Scientist: How does a small helical protein grip a surface where acidic side chains surround a modest patch of greasy ones?

Colleague: It has to cover that patch while giving nearby charged and polar groups suitable partners. That is the problem posed by Immunity protein 10 from Thermomonospora. Every structure and binding effect discussed here is computed, not measured.

Scientist: The target sequence, possibly one domain of the protein, is: MVTPVAVLFHAEEVHVPPADDDDEIYVVAFGVSPQTAPPEGLCLQIQRDEDEEVRDGPQTLTGPCLVLDPGQRCHYQGVTDVRVGPGSVLIGLTAEAARTLEVPDDFAITYDPRTVDEETLRAGLARALAPLPIG

The starting binder, a 68-residue minibinder, is: QSLIERLERADSYLRALASLVKELEGSDEEEARFLKRKIRAVLLRMARSGIISYSQYKEFSREIRRLR

Computed backbone of the complex, before any changes:
């Protein structure tokens, strides 16, 4: 039986760095403007410091970091499932990550498939969340 | 959005940054890792809002990463 997944928000912007991005931190982000979601908008970011994992050791404070703004809620690790469809990204979290970010354990972010190519988004998420397979 | 509203938005982001940087000064190493991620998130929001350029976002992000 398929359980309905709540839509967290409708992203007006999807930020995916170029495949050859050489920044020390790789970030994929989904955002909605303050006009649509007053007073400050809403933004979910997945931040990955690929060098930190080699340099710093233990994984409790390494790997993908989710940040939900406003409020700057932040949690390292905790993404268990990501599936990309046309116009939607389904994200599953551990209970701990969901609690910290104050979101459901499973949720969707919708987006306009004409503004970002599904394959481009999938590749960005795969890099940000490696080695998690992206569905 | 009027010019005043845009300036108030920028001021709000700068106040958020100042608060996070102040928390960073008193933080231990674990807290600092979270705070640096939160600061980066505000910086990206500023860049996506046009308050700073993406080049500036990248430059500031590198500087925040180097803080202890």
């Amino acid at each position: 039986m398929v359980t309905p997944v709540a839509v967290l928000f409708h992203a007006e912007e999807v930020h995916v760095p170029p495949a050859d991005d050489d920044d020390e931190i790789y970030v994929v982000a989904f955002g909605v403007s303050p006009q649509t979601a007053p007073p400050e908008g809403l933004c979910l970011q997945i931040q990955r410091d690929e060098d930190e994992e080699v340099r710093d050791g233990p994984q409790t404070l390494t790997g993908p970091c989710l940040v939900l703004d406003p409020g700057q809620r932040c949690h390292y690790q905790g993404v268990t499932d990501v599936r990309v469809g046309p116009g939607s990204v389904l994200i599953g979290l551990t209970a701990e990550a969901a609690r910290t970010l104050e979101v459901p354990d499973d949720f969707a972010i919708t987006y306009d498939p004409r503004t970002v190519d599904e394959e481009t988004l999938r590749a960005g998420l795969a890099r940000a969340l490696a080695p998690l397979p992206i569905g | 959005q009027s010019l005043i509203e845009r300036l108030e938005r920028a001021d709000s982001y700068l106040r958020a940054l100042a608060s996070l940087v102040k928390e960073l000064e008193g933080s231990d190493e674990e807290e600092a890792r979270f705070l640096k991620r939160k600061i980066r998130a505000v910086l990206l929001r500023m860049a996506r809002s046009g308050i700073i350029s993406y080049s500036q976002y990248k430059e500031f992000s590198r500087e925040i990463r180097r803080l202890r």

How do they meet?

Colleague: The binder's second helix lies across the target's strands, with its first and third helices touching the edges of the site.

Scientist: What does A16R do, in the binder's first helix?

Colleague: The design is expected to be a much weaker binder. A16 has no lasting contact with the target, and with arginine there the complex cannot be modelled reliably. The contacts don't explain the loss.

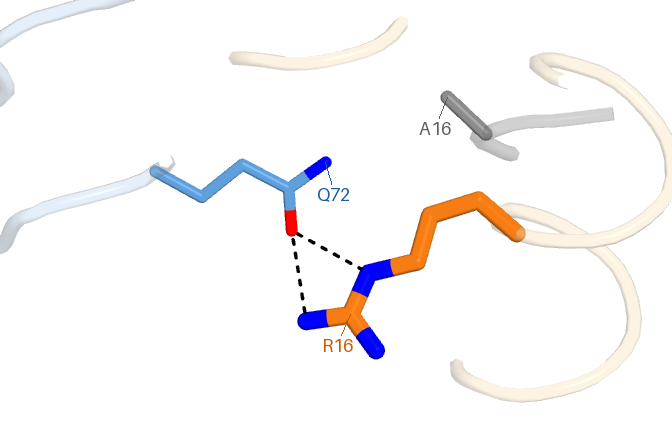
A16R near target Q72, with the old side chain gray, the new one orange and target residues blue. Each close-up shows one of several predicted models, with close polar atoms joined by dashes; some don't hold up in repeat predictions, and the text doesn't count them.

Scientist: What about Y13F in the first helix, with A41L and V42I in the second?

Colleague: Together they underperform badly in silico. In the starting binder, Y13 makes no sustained contact, V42 touches target Q72, and A41 sits against target V67 while its backbone hydrogen-bonds to target Q45. Leucine may be too large for that spot, but there is no dependable model and no replacement is isolated.

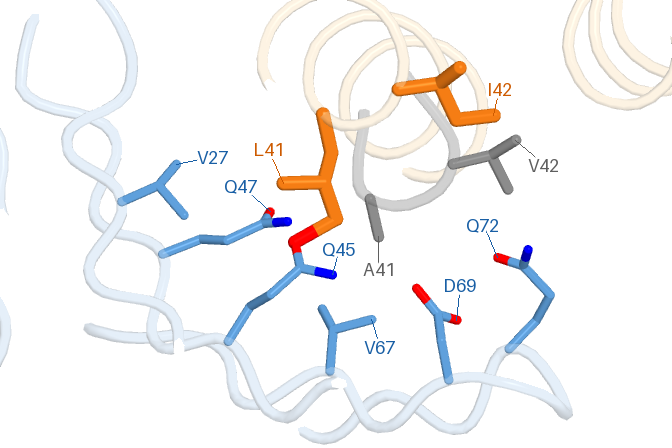
A41L and V42I beside target Q45, V67 and Q72.

Scientist: And R37I, K38L and L44I, all in the second helix?

Colleague: That set is computed to be unfavorable, and its placement is uncertain. Binder R37 normally forms a salt bridge with target E52 and a hydrogen bond to target Y76, which isoleucine's side chain cannot do. That is a plausible cost, though K38 against target Q72 and C74, and L44 against target H15 and V27, change too.

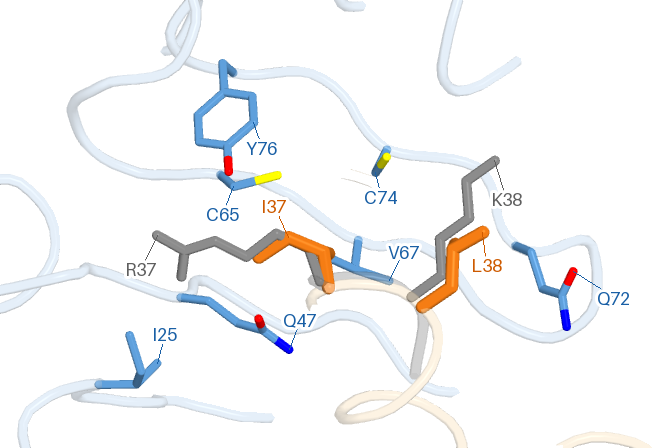
R37I and K38L with target Q47, C65, Q72, C74 and Y76.

Scientist: Suppose A16R comes with R33K and F34E in the second helix?

Colleague: This design outperforms the start in silico and becomes the best design so far. Binder R16 now makes salt bridges with target E40 and D69, and binder R45 also pairs with D69. K33 keeps the old arginine's bridge to target E52 but loses target D56. E34 still touches target C74 and Y76, giving up phenylalanine's contact with target L61. Since A16R alone is unfavorable, its effect seems to depend on the accompanying replacements. All three carry forward.

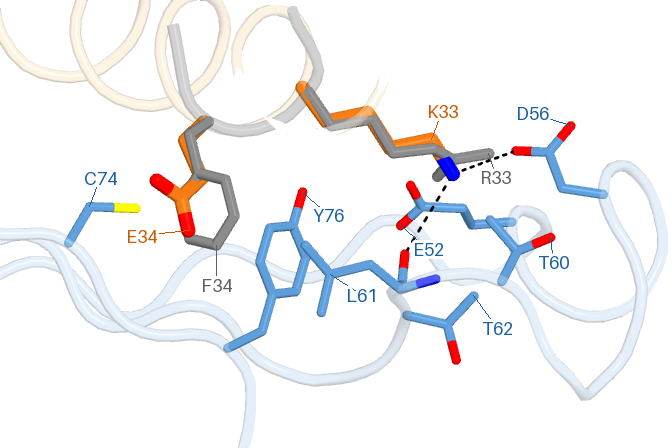
R33K and F34E near target E52, D56, L61, C74 and Y76.

Scientist: From there, how do R16Y, R45K and R65K fare, one in each helix?

Colleague: A far weaker binder is expected, with no trustworthy arrangement. In the best design so far, R16 and R45 pair with target D69, and R65 with target E24. Tyrosine drops the charge, while lysine keeps it but lacks arginine's broad hydrogen-bonding tip. Any of these changes could matter.

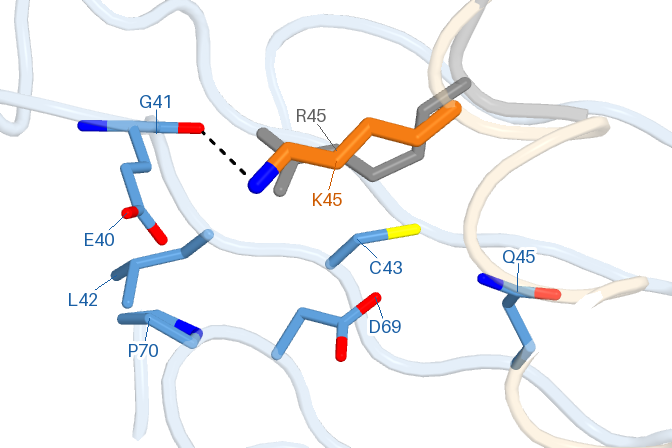
R45K beside target E40, C43 and D69.

Scientist: What happens with R62Y alone, in the third helix?

Colleague: It is computed to be strongly unfavorable, and the binder finds no clear position. R62 only grazes target D23 and E24, so direct contacts hardly account for this. Its positive charge may help near those acids from a distance.

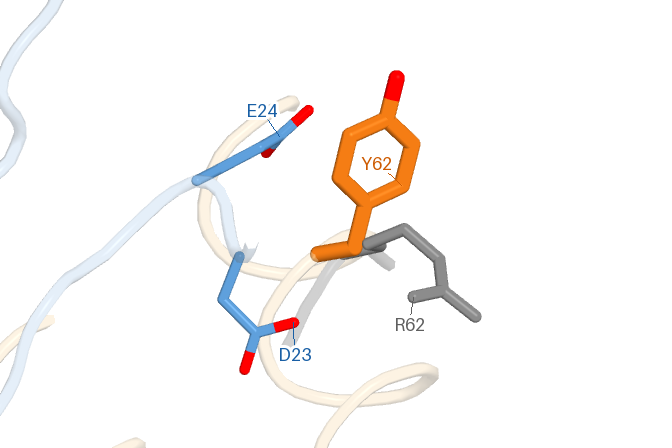
R62Y overlaid on the earlier design's pose, near target D23 and E24.

Scientist: How about R9V, A41I and Y54Q, again one per helix?

Colleague: In silico they underperform by a wide margin, leaving no reliable model. Binder R9 ordinarily touches target P34, and binder Y54 lies against target H15. Isoleucine also puts bulk where alanine fits against target V67. Crowding is plausible, but the effects can't be separated.

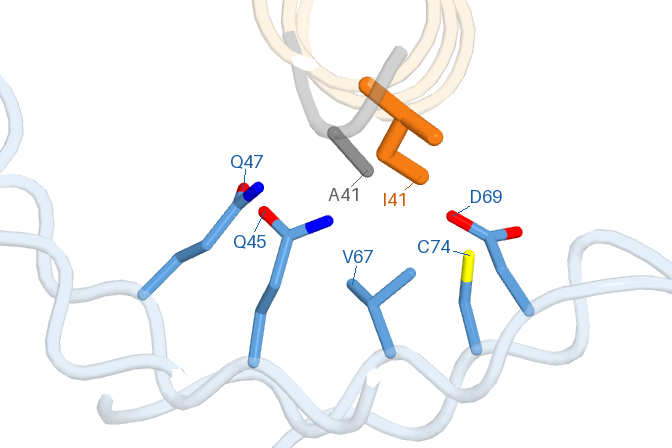
A41I among target Q45, Q47, V67, D69 and C74.

Scientist: What comes of R40Y, in the second helix?

Colleague: It is expected to be a stronger binder, and is now the best design so far. Tyrosine touches the same target residues as arginine, I25 and Q47, while binder R37 gains contact with target C74 and binder R65 with target I25. The old arginine has no salt bridge to lose, and a flat aromatic ring probably covers the greasy isoleucine better.

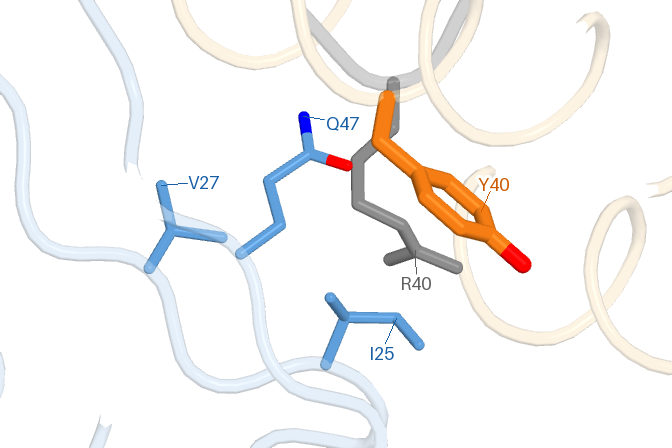
R40Y beside target I25, V27 and Q47.

Scientist: And A41T by itself, on that same helix?

Colleague: The design underperforms severely in silico, and no convincing complex emerges. This time position 41 is isolated. Alanine's methyl rests on target V67, with its backbone bonded to target Q45. Threonine, leucine and isoleucine are all larger and all appear in much poorer designs, which suggests there is little spare room.

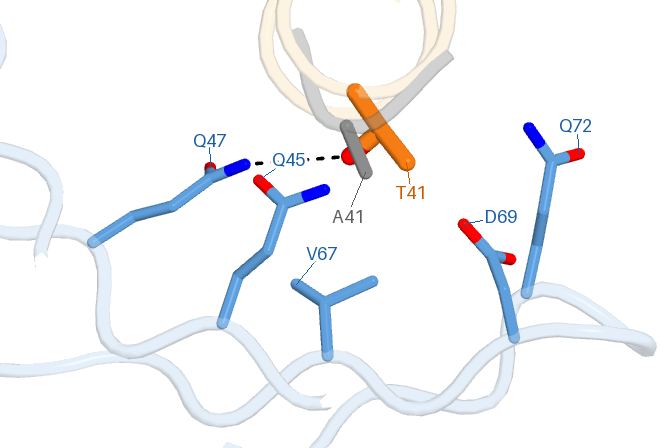
A41T near target Q45, Q47, V67 and D69.

Scientist: What follows from R9A, R45D and R62I, spread over the three helices?

Colleague: The combination is computed to be highly unfavorable. Binder A9 no longer reaches target P34, while I62 touches target E24. Binder D45 keeps contact with target C43 but loses the salt bridge to target D69 and the hydrogen bond to the backbone of target E40. An acid facing acids is a likely penalty, though two other positive charges disappear as well.

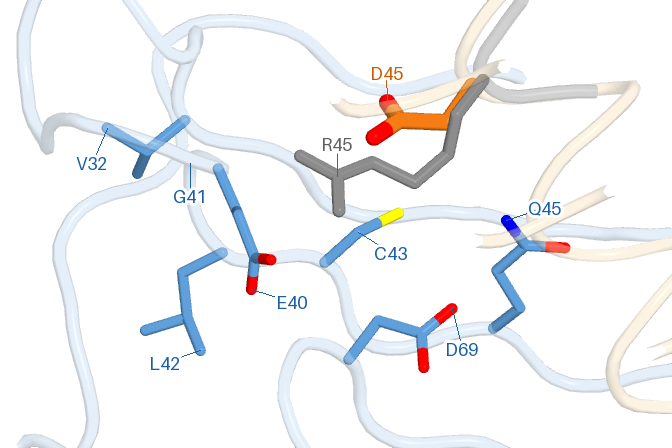
R45D with target E40, C43 and D69.

Scientist: What about Q1M at the binder's tip, with V42T in the second helix?

Colleague: That pair outperforms the best design so far in silico and takes its place. Where glutamine only brushes target Q35, methionine rests against target T36. Valine scarcely meets target D69, whereas threonine's hydroxyl can supply the new hydrogen bond to target Q72. Binder R9, S12 and Y13 also gain contacts along the target loop from T36 to P39, although binder R16 and R45 lose their bonds to target E40. The closer fit to the loop may help, but neither replacement can claim sole credit.

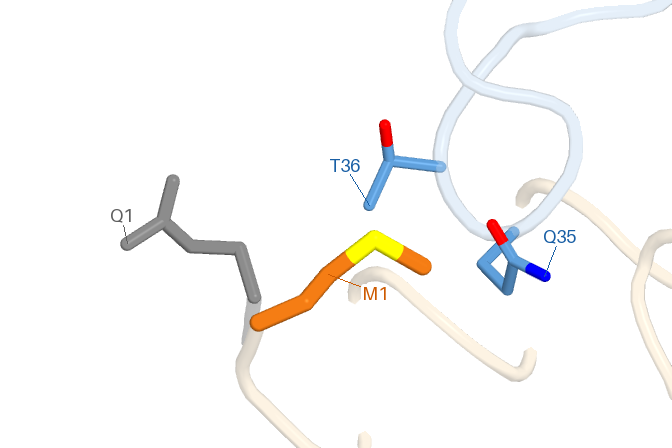
Q1M beside target Q35 and T36.

Scientist: How do Y13D in the first helix and E29L in the second do?

Colleague: Expect a much weaker binder. Binder Y13 lies over target P38 and P39 and hydrogen-bonds to the backbone of target A37 and P38; the short, charged aspartate keeps none of that. Binder M1 and S12 lose their loop contacts too. L29 merely skims target D56, where glutamate had no regular partner. Losing the ring against the prolines seems the likelier cause.

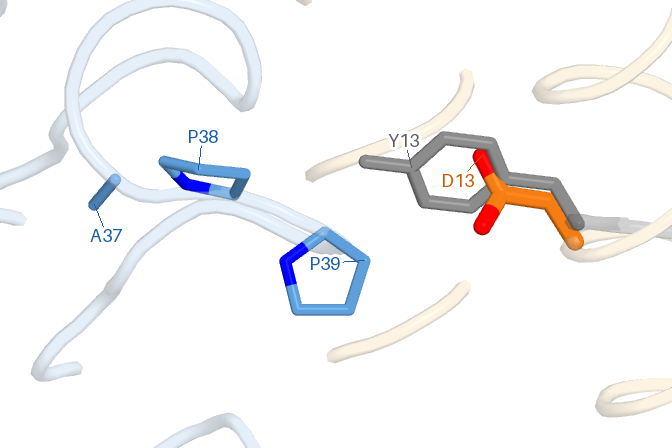
Y13D near target A37, P38 and P39.

Scientist: And R16A with R65H, in the first and third helices?

Colleague: They are computed to be unfavorable. Alanine gives up R16's salt bridge to target D69 and its contacts with target P39 and Q72. Histidine still touches target E24 and I25 and hydrogen-bonds to target D49, but being mostly neutral, it loses R65's salt bridges to those acids. Reduced charge pairing at either end could explain it.

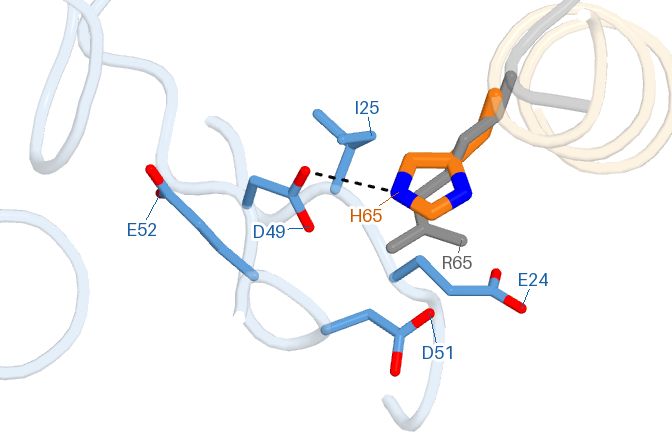
R65H among target E24, I25, D49 and D51.

Scientist: What is the effect of K38E and L44D, both in the second helix?

Colleague: The design underperforms heavily in silico, with no settled binding arrangement. Binder K38 normally lies along target Q72, and L44 covers target H15 and V27. Burying aspartate against valine would be costly, and both replacements make the binder more negative toward an acidic target. Either could contribute.

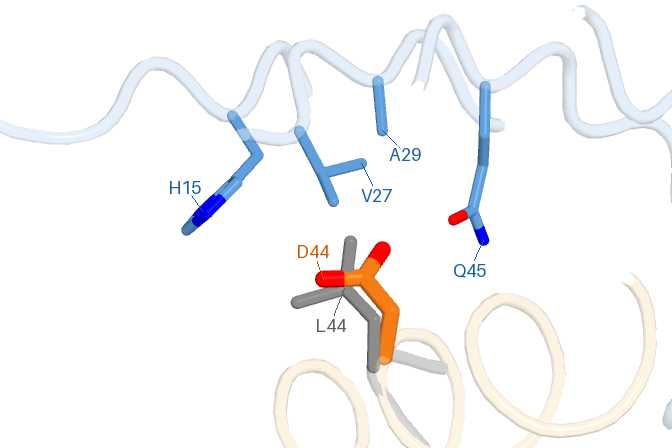
L44D overlaid on the earlier design's pose, near target H15, V27, A29 and Q45.

Scientist: What about S12F in the first helix and S49M in the second?

Colleague: Predicted binding is about unchanged, so neither is kept. Phenylalanine retains serine's contact with target P39 and adds target E40. Methionine touches target P34 but loses serine's hydrogen bond to its backbone. Other contacts along that loop shuffle, and gains and losses appear to cancel.

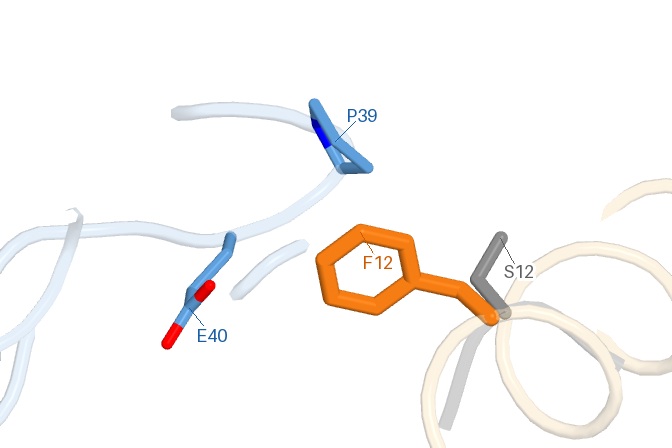
S12F beside target P39 and E40.

Scientist: How do R9H, S49N and R65N fare, one in each helix?

Colleague: This is expected to be a far weaker binder, and its position is unresolved. In the best design so far, R9 runs along target T36 to P38, S49 bonds to the backbone of target P34, and R65 pairs with target E24 and D49. Shorter, largely neutral replacements for both arginines may sacrifice reach and attraction, though S49N could also matter.

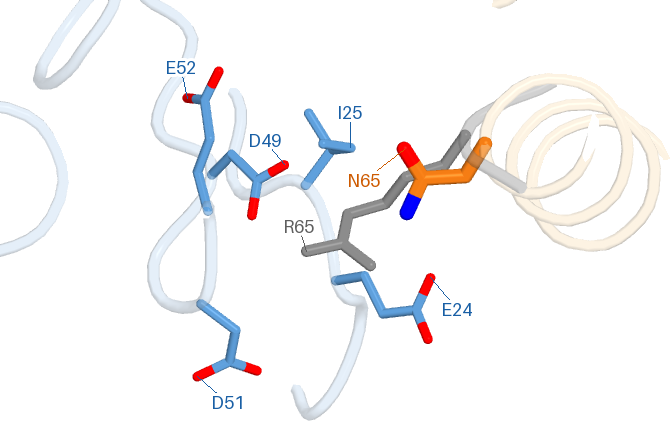
R65N overlaid on the earlier design's pose, near target E24, I25 and D49.

Scientist: Which design comes out best overall?

Colleague: The one carrying Q1M, A16R, R33K, F34E, R40Y and V42T. It far outperforms the start in silico, and its interface is modelled with confidence. Its sequence is: MSLIERLERADSYLRRLASLVKELEGSDEEEAKELKRKIYATLLRMARSGIISYSQYKEFSREIRRLR

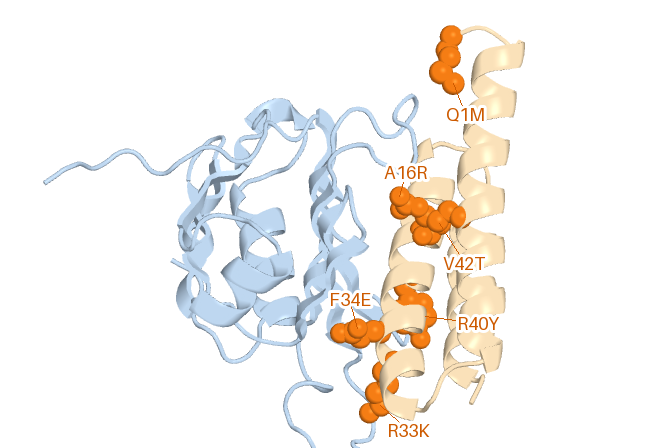
The whole final complex, with the target pale blue, the binder pale orange and side chains that differ from the start as orange spheres.

Scientist: So what does this target want from a binder?

Colleague: The predictions favor a second helix with small A41 against target V67 and aromatic Y40 over target I25, both supported by single replacements. Evidence from combined replacements favors greasy L44 on target V27, hydrogen-bonding T42 beside target Q72, and Y13 against the target's proline-rich loop.

Around that core, they favor arginines facing target acids: R37 with E52, R45 and, in the right setting, R16 with D69, and R65 with E24 and D49. Binder R48 also pairs with target E13, though it is never varied, and R62 seems worth keeping despite its slight contact.

They disfavor extra bulk at binder position 41, tyrosine at 62, and combinations that put acids at 13, 44 or 45 or strip away the arginines facing the acidic rim.